Engineer: The target is a DUF402 domain-containing protein from the Microgenomates group.

Target sequence: MKIILKALRHDGTLKRTWTSYLERKIDKEIVCYTKTPLYVMFPSGERKRFPYQTREYFFQDTWFNVLEQHINGTISHWYVNIASPPTFQDNSLSYIDYDLDFVIQPDYSITEEDRDEFDLNKAYYPIDHRIEIEKAIKDIRKRTQQRLYPFQLR

Starting binder: NEAAEEEEAERLLQRLQELQRRLQDDDDDDDDDDDDAFDEAFDELYKFVNKNRSPRVLRLLIRLLYKS

Here is the predicted structure of the unmutated complex.
């Protein structure tokens, strides 16, 4: 099933959008996948060609989502967004992006992106959102250290 | 040597960024050629990153693809 993915800014405006395909929707998890060629669209009308085949993981119980990027059938990296749980309606999946990201490489090294920007922006986030974000950061680090789902090479 | 490797990586990144900009032109009948050129440049850079196991160059590639 074809779905439209929308990453939103905290103020609700569109940050970027792209097309994916529903693989499964069970319990508290949604998994999608992209087909190549992939173009990511921005509200300005700009588009970016994305050279990866991506499997996307969205969770209701933790405030991150995972873009598992594949090249030639092997995992290149996991790109992890600190993000609200998704809203799925009318073949559209949306989430709020909090501008904090992690890159996890196949050797399980972690690089944190945009921490300075996040620290500046977090003053505008409700306290309950900040609590969920801190829980998510710990969960990402735990799953990476212990090689837990979805951070598993196959 | 290290300086030559960094210069080659920067050249490949600049090429990829230029090709990303060219893909904005929706009036160009050569879109398939630009798509192929992008994919070829990416494959070359990705092979370079894997062969040299450079965390720095991989980080620059990630910024190019995920950040404006």
């Amino acid at each position: 099933m074809k779905i439209i993915l929308k990453a939103l800014r905290h103020d609700g405006t569109l940050k970027r959008t792209w097309t994916s395909y529903l693989e499964r929707k069970i319990d508290k998890e949604i998994v999608c996948y992209t087909k190549t060629p992939l173009y990511v669209m921005f509200p300005s009308g700009e588009r970016k060609r994305f050279p990866y085949q991506t499997r996307e993981y969205f969770f209701q119980d933790t405030w991150f989502n995972v873009l598992e990027q594949h090249i030639n059938g092997t995992i290149s990296h996991w790109y992890v967004n600190i993000a609200s749980p998704p809203t799925f309606q009318d073949n559209s999946l949306s989430y709020i992006d909090y501008d904090l990201d992690f890159v996890i490489q196949p050797d399980y090294s972690i690089t944190e992106e945009d921490r300075d920007e996040f620290d500046l922006n977090k003053a505008y986030y409700p306290i309950d959102h900040r609590i969920e974000i801190e829980k998510a950061i710990k969960d990402i680090r735990k799953r990476t250290q212990q090689r837990l789902y979805p951070f598993q090479l196959r | 040597n290290e300086a030559a490797e960094e210069e080659e990586a920067e050249r490949l990144l600049q090429r990829l960024q230029e090709l990303q900009r060219r893909l904005q032109d929706d009036d160009d009948d050569d879109d398939d050629d630009d798509d192929d050129a992008f994919d070829e440049a990416f494959d070359e850079l990705y092979k370079f990153v894997n062969k040299n196991r450079s965390p720095r160059v991989l980080r620059l590639l990630i910024r190019l693809l995920y950040k404006s």

Analyst: Every structure and binding outcome here is computed, and none is measured.

Engineer: In the first trial, would the binder's Gln24Arg variant be preferred over the starting design?

Analyst: No, neither is predicted to bind better, so the start stays. In helix 1, Gln24 rests against target Glu46 and hydrogen-bonds to the backbone of target Arg47. Arginine keeps only the Glu46 contact, with no salt bridge despite the opposite charges.

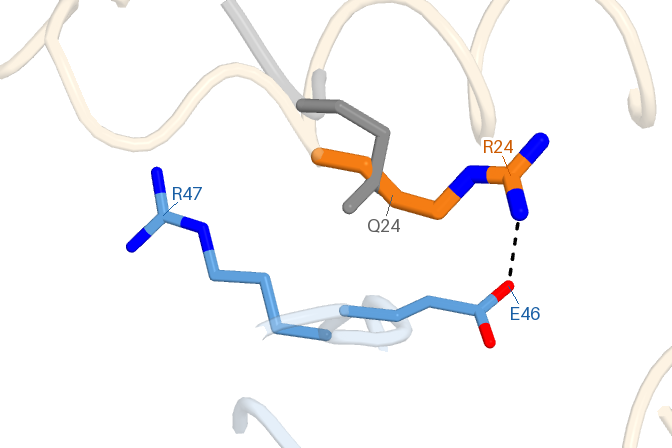
Gln24Arg beside target Glu46 and Arg47, with the old side chain gray, the new one orange and target residues blue. Each close-up shows one of several predicted models, with close polar atoms joined by dashes; the description keeps to bonds found in a majority of the models.

Engineer: Is Gln24Trp/Phe38Ser/Leu58Tyr expected to enhance or reduce affinity?

Analyst: It is expected to reduce it greatly, leaving no reliable placement for the binder. Serine removes the helix 2 ring that lies against target Arg49 and Pro51, while bulky aromatics arrive at positions facing target Glu46 and Gln105. Any of these could contribute.

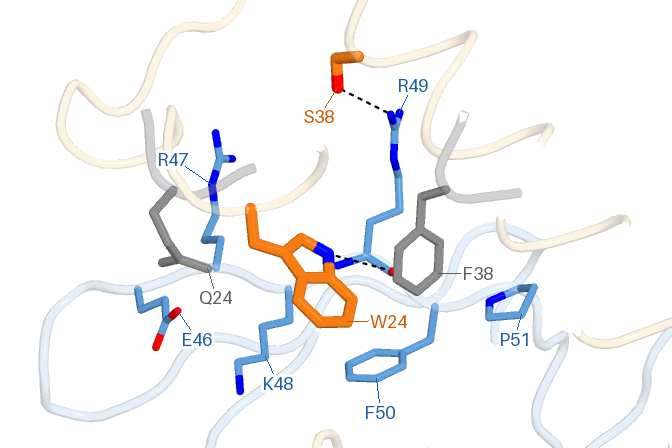
Gln24Trp and Phe38Ser with target residues Glu46 through Pro51.

Engineer: Would Leu64Phe help or hurt the interaction?

Analyst: It is predicted to help, and it becomes the best design so far. Either residue at this helix 3 position hydrogen-bonds to target Lys48 through its backbone. Another backbone bond to Lys48 moves from binder Lys67 to Leu65. The ring makes no new target contact, so the benefit may be indirect.

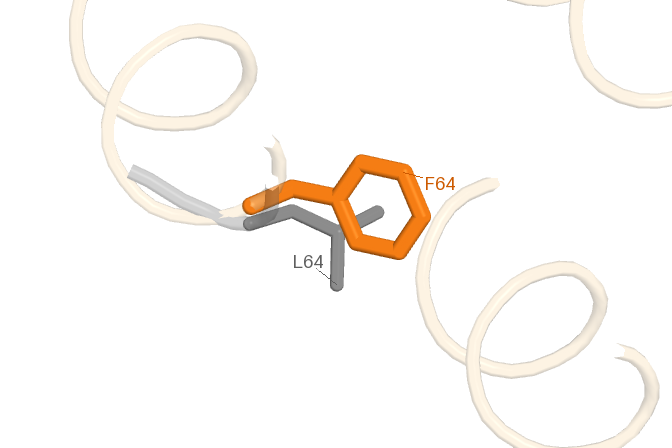
Leu64Phe, with no target residue near enough to be drawn.

Engineer: Is Leu58His favourable or unfavourable for binding?

Analyst: It looks neutral in the predictions and is not kept. Leu58, in helix 3, only grazes target Gln105. Histidine hydrogen-bonds to it, but such a bond may merely replace one with water.

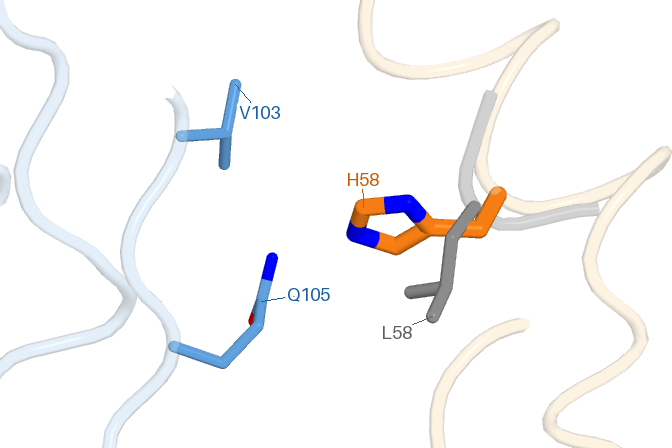
Leu58His near target Val103 and Gln105.

Engineer: What does Asp25Glu/Phe64Thr/Tyr66Leu do to the interaction?

Analyst: It loosens the modelled interaction severely, and no dependable complex emerges. In helix 3, Tyr66 sits against target Phe50, His77 and Tyr79 and hydrogen-bonds to Gln69 and His77. Leucine has neither its ring nor its hydroxyl. That is a plausible cause, but the helpful Phe64 also goes, and Asp25, which brushes target Arg47, changes too.

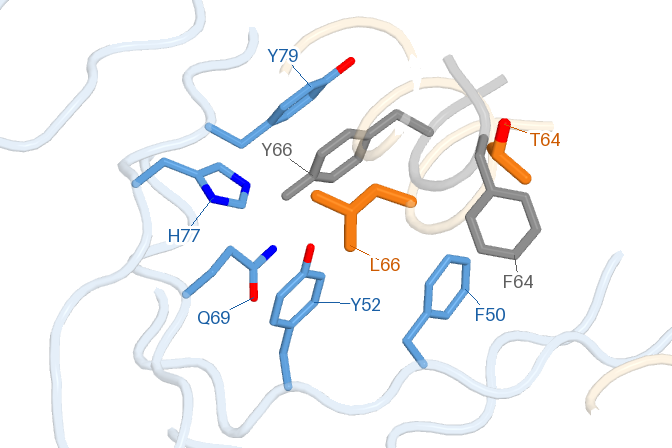
Tyr66Leu and Phe64Thr with target Phe50, Tyr52, Gln69, His77 and Tyr79.

Engineer: Would Arg53Glu be preferred over the best design so far?

Analyst: No, the best design so far is predicted to bind better. Arg53 reaches from a binder loop to hydrogen-bond with target Gln105, whereas glutamate finds no lasting partner. The shorter reach or the reversed charge could be responsible.

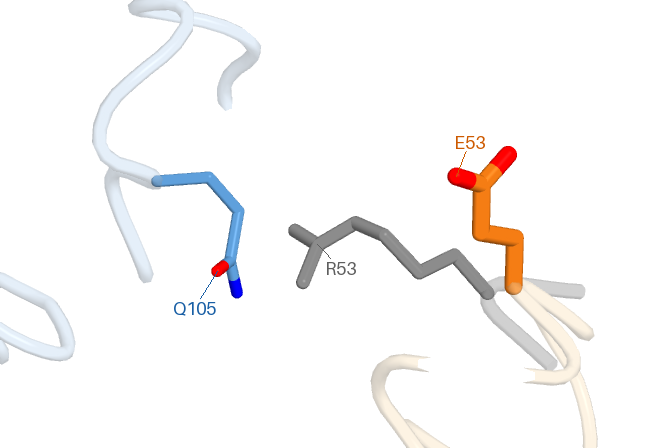
Arg53Glu near target Gln105.

Engineer: Is Leu65Met expected to enhance or reduce affinity?

Analyst: It is expected to do neither, so leucine stays. In helix 3, Leu65 nestles against target Phe50, Pro51 and Tyr52. The flexible methionine meets Tyr52, Gln69 and His77 instead and loses the backbone bond to Lys48. Binder Phe64 picks up target Phe50 as Tyr66 lets it go, so the gains and losses seem to balance.

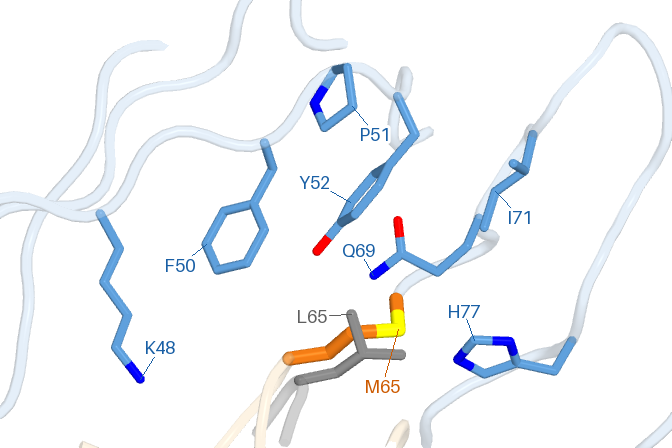
Leu65Met among target Phe50, Pro51, Tyr52, Gln69 and His77.

Engineer: Would Asp43Thr help or hurt?

Analyst: Neither, really, by the predictions, and it is set aside. Asp43 in helix 2 just skims target Asn72, and threonine makes no consistent contact, so there appears to be little to lose.

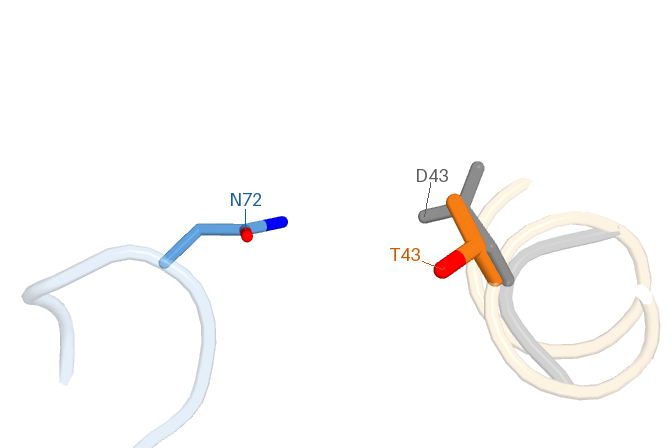
Asp43Thr near target Asn72.

Engineer: Is Asp35Tyr favourable or unfavourable?

Analyst: It is computed to be unfavourable, so aspartate stays. Asp35, in helix 2, hydrogen-bonds to target Tyr39 and forms a salt bridge with target Arg49. Tyrosine keeps a bond to Tyr39 and leans against it, but loses Arg49. This suggests the negative charge is worth more than the added packing.

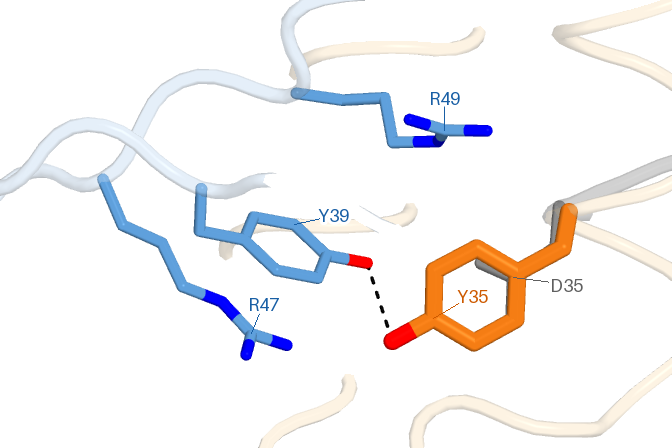
Asp35Tyr with target Tyr39, Arg47 and Arg49.

Engineer: What does Phe38Asp do to the interaction?

Analyst: It loosens the predicted interaction and is dropped. The ring covers target Arg49 and Pro51, while aspartate hardly reaches Arg49. The binder shifts, and its Gln20 and Leu23 lose hydrogen bonds to target Arg49 and Arg47, respectively. This spot seems to need a broad nonpolar surface, even beside a positive charge.

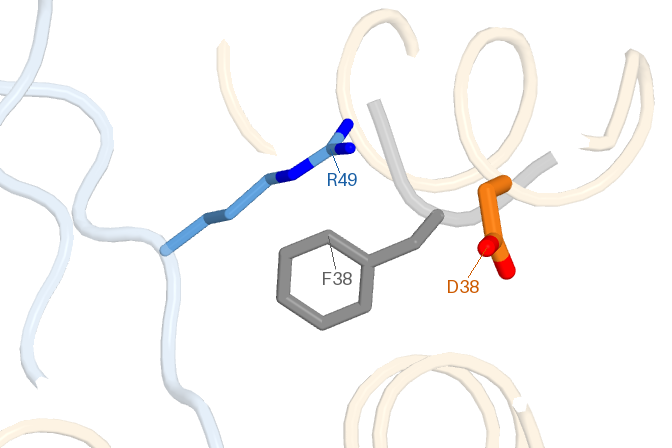
Phe38Asp near target Arg49, with the old binder laid onto the new pose.

Engineer: Would Asp35Leu/Tyr66Lys/Ser68Val be preferred over the best design so far?

Analyst: No, it is predicted to bind far worse, with no trustworthy binding position. Leucine cannot form the salt bridge to target Arg49, and lysine puts a charge where Tyr66 meets the target's aromatic rings. Ser68, at the binder's tip, only brushes target Phe42. The first two are likelier causes, though none is isolated.

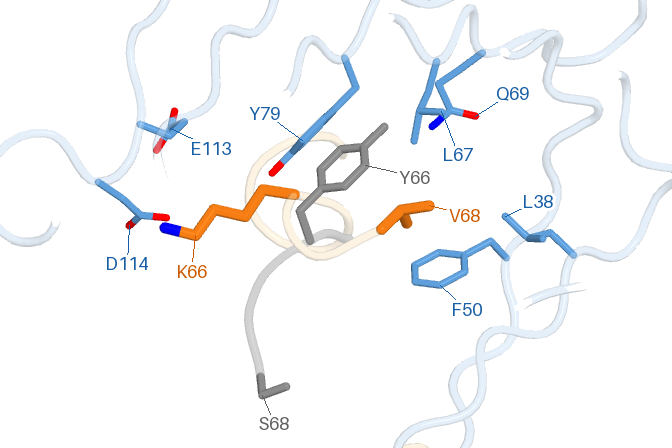
Tyr66Lys and Ser68Val with target Leu38, Phe50, Gln69, Tyr79, Glu113 and Asp114.

Engineer: Is Phe42Asp/Leu61Asp/Tyr66Trp expected to enhance or reduce affinity?

Analyst: A large reduction is expected, and the binder's placement becomes uncertain. The binder's Phe42, in helix 2, lies on target Pro51, Tyr52 and Ile71, and its Leu61 grazes Tyr52. Aspartates there would bring charge to a largely nonpolar patch. Tryptophan also lacks Tyr66's hydroxyl and may be too large, but these effects cannot be separated.

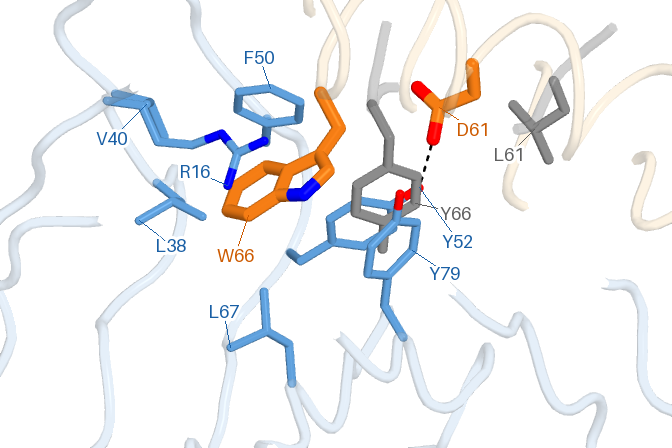
Tyr66Trp and Leu61Asp with target Leu38, Val40, Phe50, Tyr52 and Tyr79.

Engineer: Would Gln24Arg/Asp26Ala/Ser68Gln help or hurt?

Analyst: It is predicted to help, and all three join Phe64 in the best design so far. Arg24 trades target Arg47 for Glu46. Ala26, in a loop, lightly touches Arg47 where aspartate had no regular partner, and the longer Gln68 settles against target Phe42. Binder Lys67 regains its backbone bond to target Lys48 but loses Tyr79 and Asp101. Gln24Arg alone was neutral in the starting design, which hints at the other two or the combination.

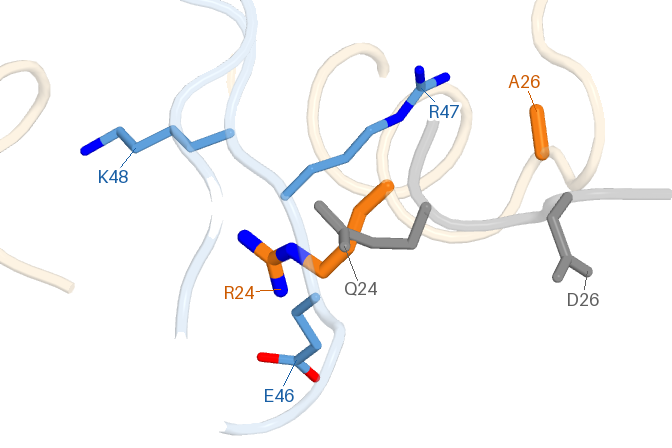
Gln24Arg and Asp26Ala beside target Glu46, Arg47 and Lys48.

Engineer: Is Asp25Glu/Arg53Gly/Leu58His favourable or unfavourable?

Analyst: The prediction is unfavourable, so none is kept. Glycine gives up Arg53's hydrogen bond to target Gln105, which His58 only skims here. Position 25 has no stable contact before or after. Since Leu58His was neutral earlier and Arg53Glu hurt, losing the arginine is the likeliest reason.

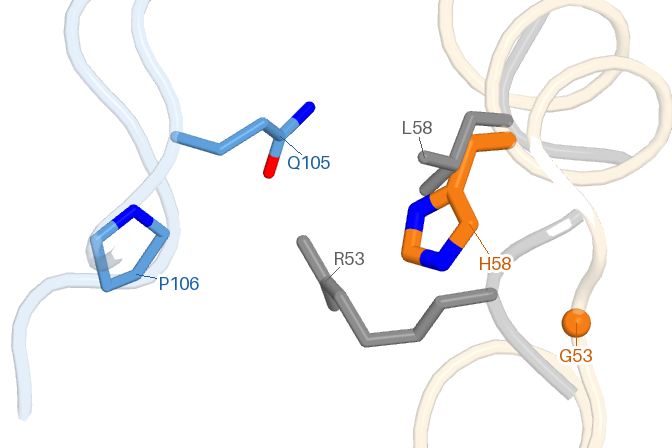
Arg53Gly and Leu58His near target Gln105 and Pro106.

Engineer: What does Arg59Leu do to the interaction?

Analyst: It sharply loosens the predicted interaction and is discarded. Arg59, in helix 3, has no persistent target contact, while leucine presses against target Val103 and Thr111. Binder Arg63 also gains a salt bridge to target Glu113. However, binder Leu23, Tyr46 and Arg53 lose their hydrogen bonds to target Arg47, Ser76 and Gln105, respectively. The new packing may disturb the wider fit, though the contacts do not fully explain so large a drop.

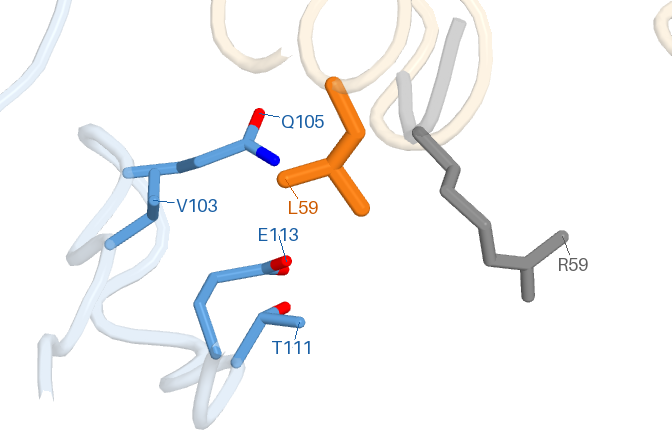
Arg59Leu with target Val103, Gln105, Thr111 and Glu113.

Engineer: Would Asp35Val/Tyr46Phe/Arg53Glu be preferred over the best design so far?

Analyst: No, it is predicted to bind much worse. Valine loses the bonds to target Tyr39 and Arg49, and glutamate loses target Gln105. In helix 2, Phe46 still lies against target Ile71 and Ser76 and adds Asn72, but has no hydroxyl to bond with Ser76. These polar losses probably add up, although the share due to Tyr46Phe is unknown.

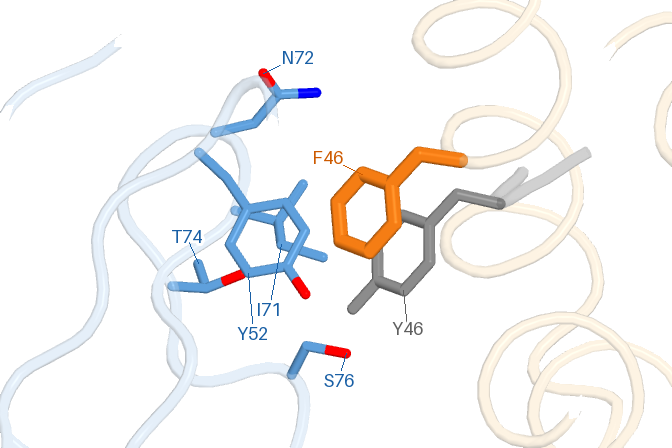
Tyr46Phe among target Tyr52, Ile71, Asn72, Thr74 and Ser76.

Engineer: Which design is best overall?

Analyst: The one carrying Gln24Arg/Asp26Ala/Leu64Phe/Ser68Gln. It is predicted to bind far better than the start, with a confidently modelled interface.

Final sequence: NEAAEEEEAERLLQRLQELQRRLRDADDDDDDDDDDAFDEAFDELYKFVNKNRSPRVLRLLIRFLYKQ

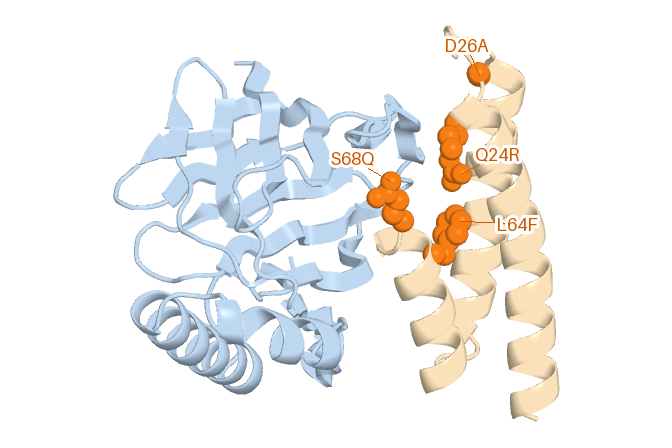
The whole final complex, with the target pale blue, the binder pale orange and side chains that differ from the start as orange spheres.

Engineer: What does this target want from a binder?

Analyst: The predictions favour nonpolar cover over the target's Arg49 to Tyr52 stretch and Ile71, supplied by binder Phe38, Phe42 and Leu65, with methionine tolerated at 65. Binder Tyr66 offers a ring and hydroxyl to the target site around Phe50, Gln69, His77 and Tyr79. Every variant replacing it fares far worse, though always alongside other substitutions.

Around this core, they favour an acid at binder position 35, joining Asp39 against target Arg49, and arginine at 53 for target Gln105. Binder Tyr46 bonds to target Ser76, while binder Gln20, Leu23, Phe64, Leu65 and Lys67 hold target Arg47 to Arg49 through hydrogen bonds involving the backbone. Phe64 is favoured on its own, and Arg24, Ala26 and Gln68 as a set.

The predictions argue against charge in place of the binder's core rings, giving up its polar partners at 35 and 53, and leucine at 59, where added packing comes with lost bonds elsewhere.